Researcher: The target is a DUF4440 domain-containing protein from a Gemmatimonadota bacterium: MRTSILLLATLLPVGAAQALAQATDEFVARETAVWQAVKDKQLDAFTAALDTSVVGVYADGIHTRAAEVASVRQANLRSFTLTEFATRRLDPRTTLLTYRAVVAGDAGGQDFSGTYWVASLWRQIGGRWRTVFHTEIKAP

The starting antibody Fv is: VH: EVQLVESGGGLVQPGGSLRLSCAASGFTFDYNVMHWVRQAPGKGLEWVAVISSDDSDTAYADSVKGRFTISADTSKNTAYLQMNSLRAEDTAVYYCARDNTYSYSSLGYWGQGTLVTVSS VL: DIQMTQSPSSLSASVGDRVTITCRASQDVPILLAWYQQKPGKAPKLLIYSASKLQSGVPSRFSGSGSGTDFTLTISSLQPEDFATYYCQQGLDSPRTFGQGTKVEIK

The predicted pose of the binder on its target:
């Protein structure tokens, strides 16, 4: 009984230490919270992550902030898994995030389930981080 | 080595003005985000203002909006806090700080502070 | 504004003790949480960023954990130089807000 807690603390595999370091990336956390807000239909939380100047680029065109919000309002995101994150500091207030997303969902009767390659650009504006650019490319 | 040195604090009467300076060295001011944080005697920390020096993007705590102005002079590697219409509750040590190198949500570098005392 | 509440407000402990300080955010702040140490007459010093990452030059006896709304700073074996006030700070939103502080006194 007495050794179980100590053994857990001392028995982490080598890969677990690497995964723990990656799991604590601030922009991975911010991006994941945006996807979770979409899944939970938390439209105010989603909208708060977007800068007023945000643009999104999708197969159907270029979306402004209002179009992004309208699209999310119609979306039924059932599940998402985000992997293969890379962050790239462009300057102290600008970070590019790229990753792979496996999603299940539909919007307005249209299934958007699949695998996507995603980029988001985060910028610190007024002392807070907001998305200023987002794009998704559906994998074959 | 990143260093931040505040100056310009002192004793001032209510309604008066002071300008604080934060001289920075060990990094270029461009693209960096500078903050002012204050601490009243015996009290905790209160964020005051922020500036992005490359495009003069600013924000303020509600307690100082309209009275304080943050600015930067990138040619001098210096940030400023112009404090007008000072009140007794503005009495504090004022720190300048910069965002951390590896965390853009935390304050990694701090000056030693400058005391502002507002009393009649 | 996101309110940050620390517990306890103060504590006394002996050299070698394990010390735990908690911080609760009024809303979810994922891992966007920092811890600072401040000694009397000195500027705050960053200890922990991103909830759990140790700032360079900070002794390994300091650790942070938590996500969302509940966070913990742990000092695994308290040393005489750890007498200080500790602050948490959320970095999700502007204004950045701090906890009220926890004063640690060494017996």
């Amino acid at each position: 009984m007495r050794t179980s807690i100590l053994l857990l603390a001392t028995l982490l595999p080598v890969g677990a230490a690497q995964a723990l370091a990656q799991a604590t990336d601030e922009f991975v956390a911010r991006e994941t919270a945006v996807w979770q807000a979409v899944k939970d239909k938390q439209l105010d939380a989603f909208t708060a992550a977007l800068d007023t100047s945000v643009v999104g680029v999708y197969a159907d065109g270029i979306h402004t902030r209002a179009a992004e919000v309208a699209s999310v309002r119609q979306a039924n995101l059932r599940s998402f898994t985000l992997t293969e994150f890379a962050t790239r500091r462009l300057d102290p207030r600008t970070t590019l995030l790229t990753y792979r997303a496996v999603v299940a969902g539909d919007a307005g009767g249209q299934d958007f389930s699949g695998t996507y390659w995603v980029a988001s650009l985060w910028r610190q504006i007024g002392g807070r981080w907001r998305t200023v650019f987002h794009t998704e490319i559906k994998a074959p | 080595e990143v260093q931040l040195v505040e100056s310009g604090g002192g004793l001032v009467q209510p309604g008066g003005s002071l300008r604080l300076s934060c001289a920075a060295s060990g990094f270029t001011f461009d693209y960096n985000v500078m903050h002012w944080v204050r601490q009243a005697p015996g009290k905790g920390l209160e964020w005051v203002a922020v500036i992005s020096s490359d495009d003069s993007d600013t924000a303020y705590a509600d307690s100082v909006k309209g009275r304080f102005t943050i600015s930067a002079d990138t040619s001098k590697n210096t940030a400023y806090l112009q404090m007008n219409s000072l009140r007794a509750e503005d009495t504090a040590v004022y720190y300048c700080a910069r965002d951390n190198t590896y965390s853009y949500s935390s304050l990694g570098y701090w000056g030693q502070g400058t005391l502002v005392t507002v009393s009649s | 504004d996101i309110q940050m509440t620390q517990s306890p407000s103060s504590l006394s402990a002996s050299v070698g003790d394990r010390v735990t300080i908690t911080c609760r955010a009024s809303q979810d702040v994922p891992i966007l949480l920092a811890w600072y140490q401040q000694k009397p007459g000195k500027a705050p010093k960053l200890l922990i960023y991103s909830a759990s990452k140790l700032q360079s030059g900070v002794p390994s006896r300091f650790s942070g954990s938590g996500s969302g709304t509940d966070f913990t700073l742990t000092i695994s074996s308290l040393q005489p130089e750890d007498f200080a006030t500790y602050y948490c700070q959320q970095g999700l939103d502007s204004p950045r807000t701090f906890g009220q502080g926890t004063k640690v006194e060494i017996k």

Where does it sit?

Modeller: Across a helix bearing E26 and R30, the stretch from R89 to R93, and the turn between Q124 and W129. Target residues have no prefix, while H: and L: mark the antibody's heavy and light chains, each numbered sequentially. All structures and outcomes here are computed predictions, with nothing measured in an assay.

Researcher: What comes of D to P at position H:99 with T to K at H:101?

Modeller: Predicted affinity is about level, so the start remains the current lead. Hydrogen bonds from H:D99 to Q124 and from the H:101 backbone to R89 disappear. New contacts elsewhere, including H:D57 against R93, may compensate.

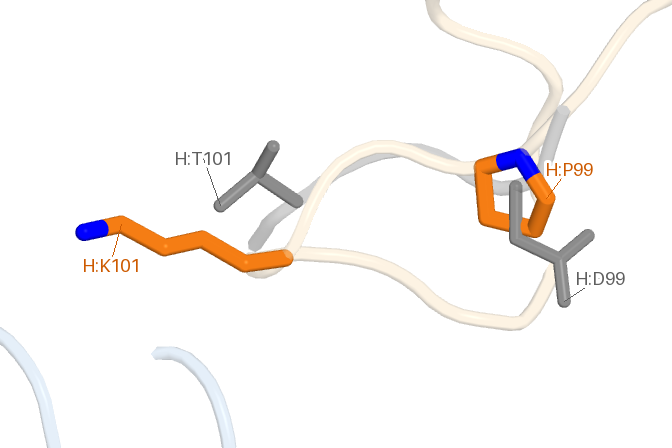
H:D99P and H:T101K, with old side chains gray and new ones orange; target residues, blue in close-ups, are too distant to appear here. Only one of the repeated predictions is pictured each time, with dashes for its possible hydrogen bonds; the text goes by what most predictions agree on, which may be fewer bonds.

Researcher: And Y to V at H:31 with Y to L at H:104?

Modeller: This design ranks higher and becomes the current lead. H:V31 largely gives up the tyrosine's packing on D91 and P92. H:L104 loses hydrogen bonds to R89 and W129 but still packs against them and F27, adding A23. Leucine plausibly suits this largely nonpolar pocket, though neither mutation can be credited alone.

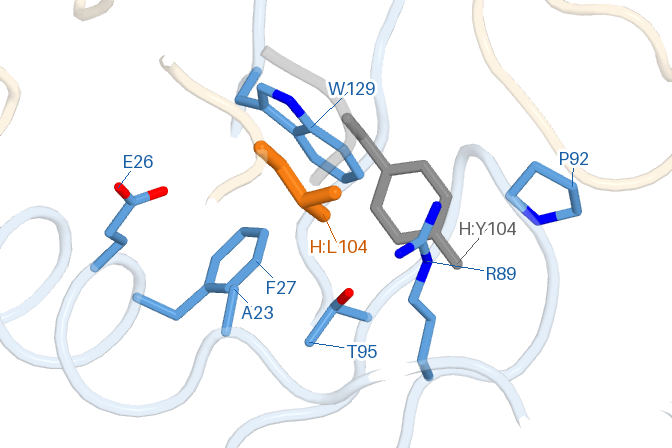
H:Y104L among A23, E26, F27, R89 and W129.

Researcher: What about T to A at H:101 with S to Y at H:103?

Modeller: The calculation strongly disfavors them and yields no reliable pose. H:T101 only grazes A21, whereas H:S103 hydrogen-bonds to E26, so I suspect tyrosine is too bulky to replace that serine.

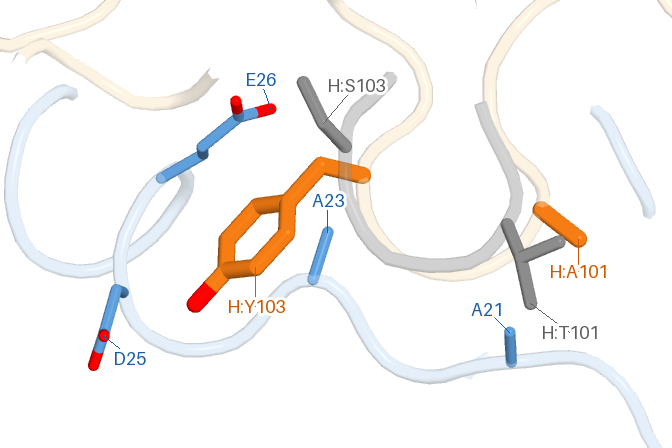
H:T101A and H:S103Y overlaid on the earlier pose, near A21, A23, D25 and E26.

Researcher: S to N at L:50?

Modeller: Predicted affinity falls sharply. The serine hydrogen-bonds to E26, while asparagine merely brushes it and Q22, and the L:K53 salt bridge to D25 also goes. A short hydroxyl side chain seems to fit better here.

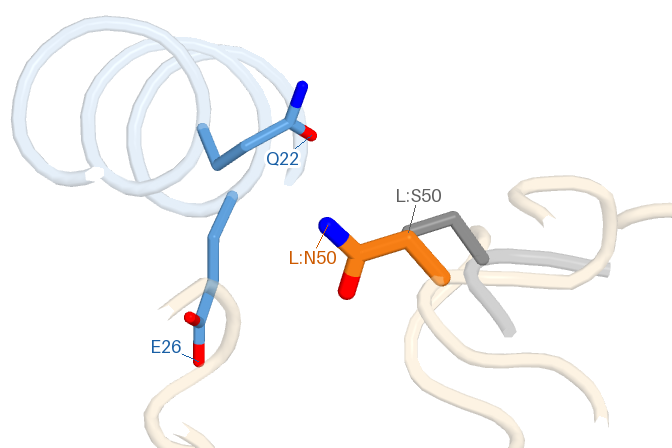
L:S50N beside Q22 and E26.

Researcher: How does D to N at both H:55 and L:93 fare?

Modeller: It ranks lower. Neither residue at H:55 makes a lasting target contact. L:N93 gains a hydrogen bond to the W129 backbone but, being neutral, loses the salt bridge to R128, the likelier cost.

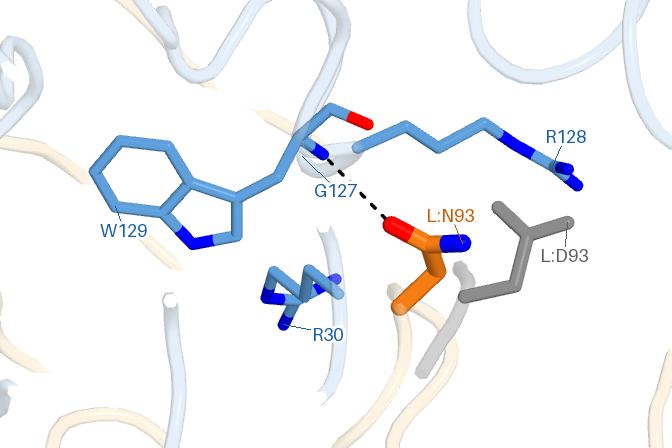
L:D93N near R30, G127, R128 and W129.

Researcher: Suppose we make S to D at H:52 and L to D at H:104.

Modeller: That is expected to hurt badly, and the placement of the antibody becomes uncertain. In the current lead, H:S52 rests against R93 and H:L104 against F27 and W129. Burying a charge beside those rings is probably costly, although H:D52 may contribute.

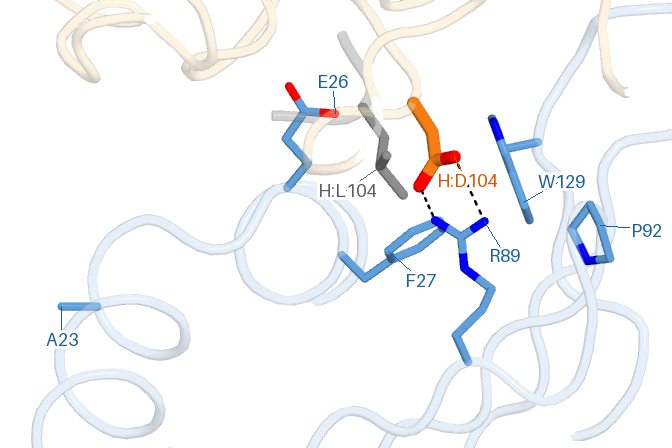
H:L104D with A23, E26, F27, R89 and W129.

Researcher: V to F at H:33?

Modeller: Predicted affinity rises, making this the current lead. Valine hardly reaches Q124, but phenylalanine packs against P92, R93, Q124 and W129, apparently filling vacant space. Meanwhile, L:D93 switches its salt bridge from R128 to R30, and L:S94 gains a backbone hydrogen bond with G127.

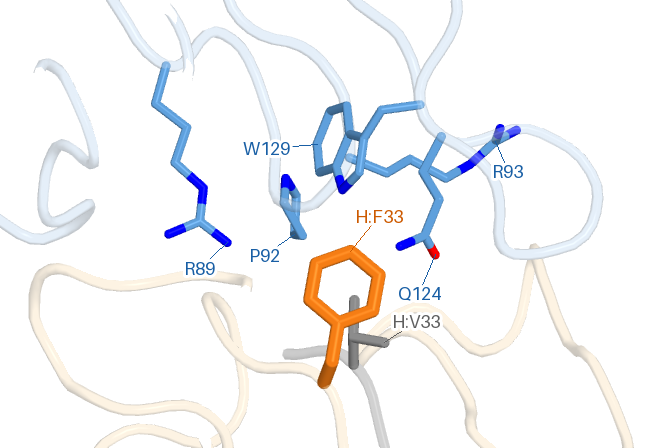
H:V33F among P92, R93, Q124 and W129.

Researcher: P to T at L:95?

Modeller: It ranks far lower. Proline only skims R128 and threonine makes no steady contact, yet neighboring L:D93 and L:S94 lose bonds to R30, W129 and G127. Proline's rigidity probably holds this loop in shape.

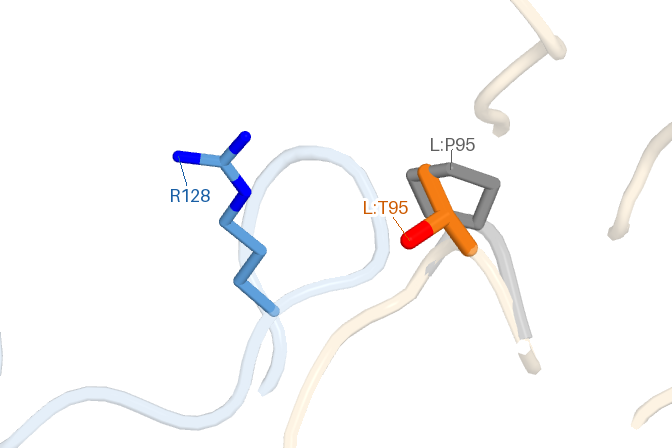
L:P95T near R128.

Researcher: What about L to E at H:104 with K to R at L:53?

Modeller: The pair is expected to reduce affinity greatly. H:E104 forms a salt bridge with R89 but stops packing on A23 and W129. L:R53 keeps the bridge to D25 and adds a hydrogen bond to Q22. The acid is the likelier culprit, its new charge pair apparently failing to repay the lost packing.

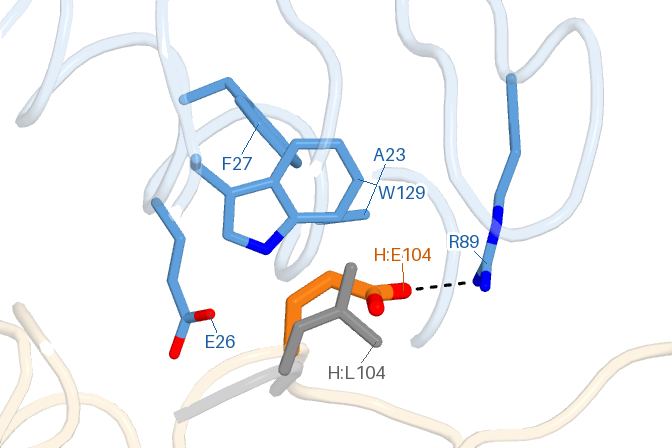
H:L104E with A23, E26, F27, R89 and W129.

Researcher: F to H at H:33, together with D to E at H:57?

Modeller: Predicted affinity drops steeply. Histidine offers a hydrogen bond to Q124 in place of phenylalanine's broad packing. The longer H:E57 forms a salt bridge with R93 but loses I125 and the G127 backbone. Either loss of close fit could be responsible.

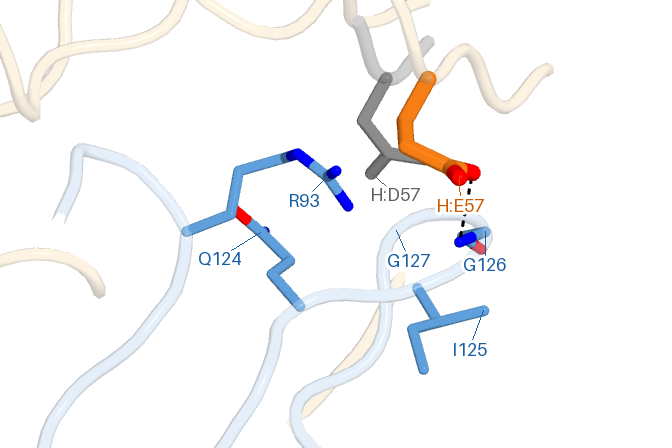
H:D57E beside R93, I125, G126 and G127.

Researcher: S to Y at H:53?

Modeller: It ranks about the same, so the current lead stands. Tyrosine packs on P92, which serine scarcely reaches, but L:D93 reverts from R30 to R128 and light-chain bonds to W129 and G127 are lost. These changes may cancel.

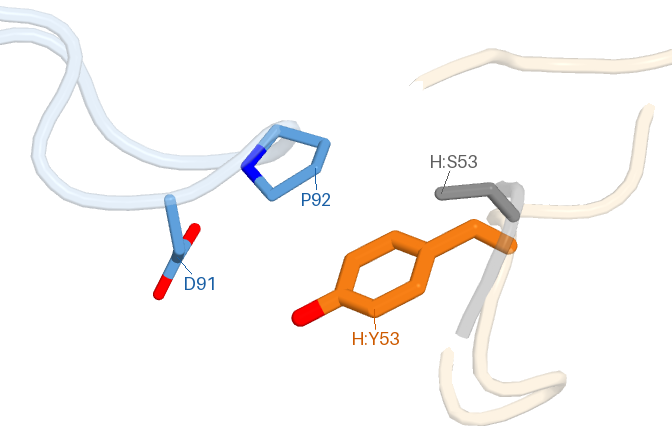
H:S53Y next to D91 and P92.

Researcher: S to Q at L:94?

Modeller: The calculation disfavors it. Serine hydrogen-bonds to the G127 backbone through both its hydroxyl and its own backbone, whereas glutamine only rests against G127. It is probably too long for such a close approach.

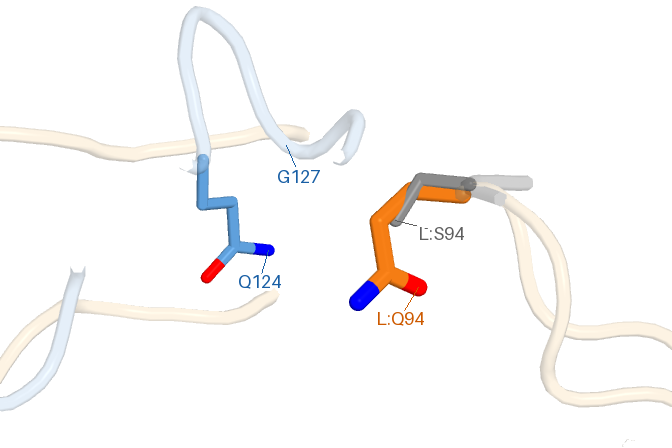
L:S94Q near Q124 and G127.

Researcher: And S to G at H:56 with L to I at L:32?

Modeller: That is expected to hurt. Glycine loses the serine's hydrogen bond to R93, while isoleucine packs on E26 and R30 as leucine does. H:D55 gains salt bridges to R93 and R123, but H:D54 nears the like-charged D91 and H:D57 loses contacts. Glycine may be loosening this heavy-chain loop.

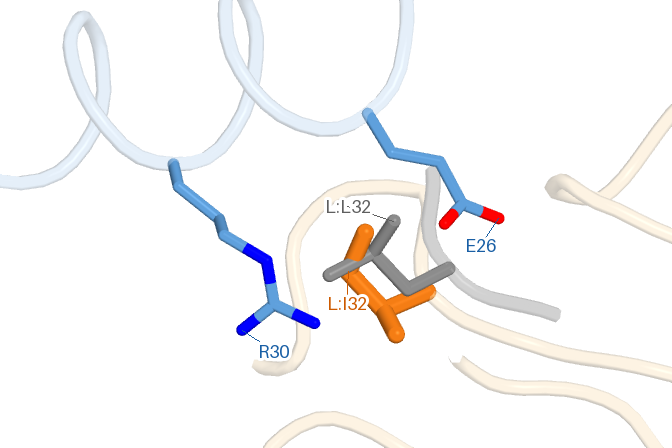
L:L32I against E26 and R30.

Researcher: F to L at H:33?

Modeller: Predicted affinity falls. Leucine retains Q124 but no longer packs on P92, R93 or W129. Taken with valine, this suggests that being hydrophobic is insufficient here without the ring's breadth.

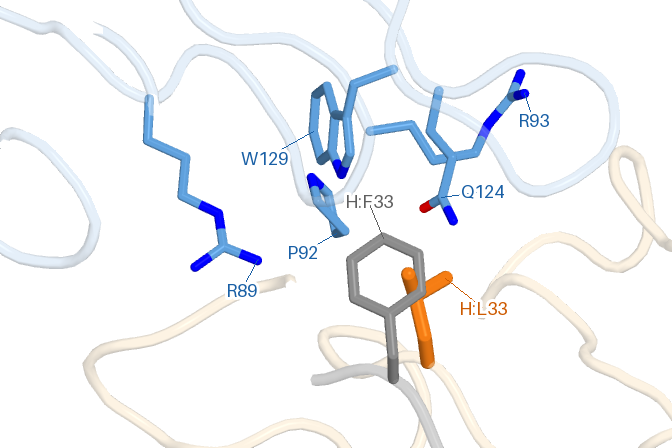
H:F33L with P92, R93, Q124 and W129.

Researcher: What do V to W at H:31 and P to L at L:30 do?

Modeller: They are expected to enhance affinity, giving a new current lead. Valine packs on L20, whereas tryptophan lies along R89, L90, D91 and P92, keeping the backbone hydrogen bond to R89. At L:30, leucine extends proline's contact with A29 to R30 and A33. Both cover more surface, so either or both may explain the gain.

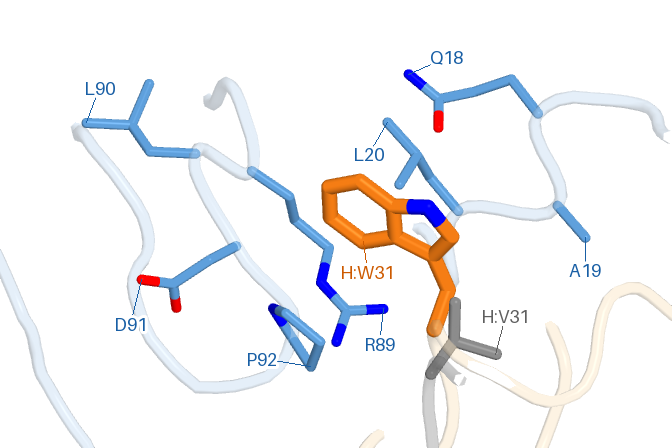
H:V31W alongside R89, L90, D91 and P92.

Researcher: T to D at H:28 with T to R at H:101?

Modeller: Predicted affinity is essentially unchanged, and the current lead stays. H:28 makes no stable contact either way. Where threonine just grazes Q22, H:R101 packs on Q18 and forms a backbone hydrogen bond with A23. However, H:W31 loses its packing on R89, L90 and D91, perhaps offsetting that.

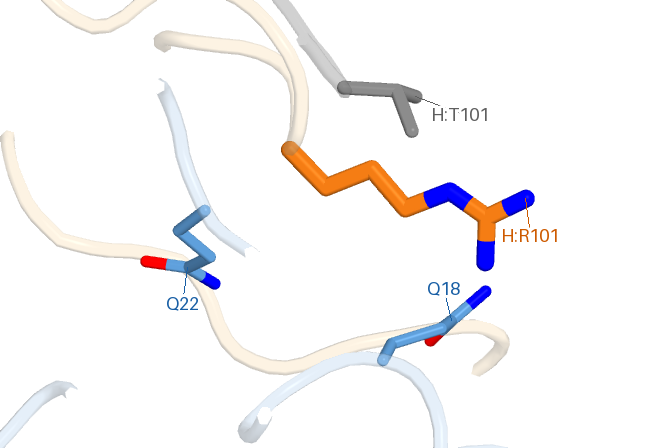
H:T101R near Q18 and Q22.

Researcher: Which design is best overall?

Modeller: The one carrying H:W31, H:F33, H:L104 and L:L30. It ranks far above the start, with a confidently predicted interface: VH: EVQLVESGGGLVQPGGSLRLSCAASGFTFDWNFMHWVRQAPGKGLEWVAVISSDDSDTAYADSVKGRFTISADTSKNTAYLQMNSLRAEDTAVYYCARDNTYSLSSLGYWGQGTLVTVSS VL: DIQMTQSPSSLSASVGDRVTITCRASQDVLILLAWYQQKPGKAPKLLIYSASKLQSGVPSRFSGSGSGTDFTLTISSLQPEDFATYYCQQGLDSPRTFGQGTKVEIK

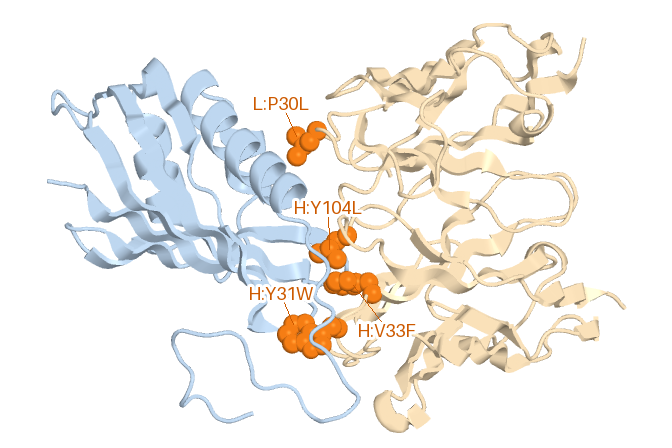
The final complex, with the target pale blue, the antibody pale orange and side chains that differ from the start as orange spheres.

Researcher: So what does this target want from a binder?

Modeller: The predictions favor close packing, most clearly from phenylalanine at H:33 against P92, R93, Q124 and W129. They also favor leucine at H:104 against F27 and W129, tryptophan at H:31 along R89 to P92, and leucine at L:30 on the helix, though each arrives with another mutation.

Around these, they favor short polar side chains: serines at L:50, H:103 and H:105 bonding to E26, and L:S94 and H:D57 bonding to the backbone of the G126–G127 turn. L:D93 supplies an acid near R30 and R128, with L:P95 probably bracing its loop.

They argue against acids at H:104, smaller side chains at H:33, enlarging the serines at L:50, L:94 or H:103, and trading close packing for a new salt bridge.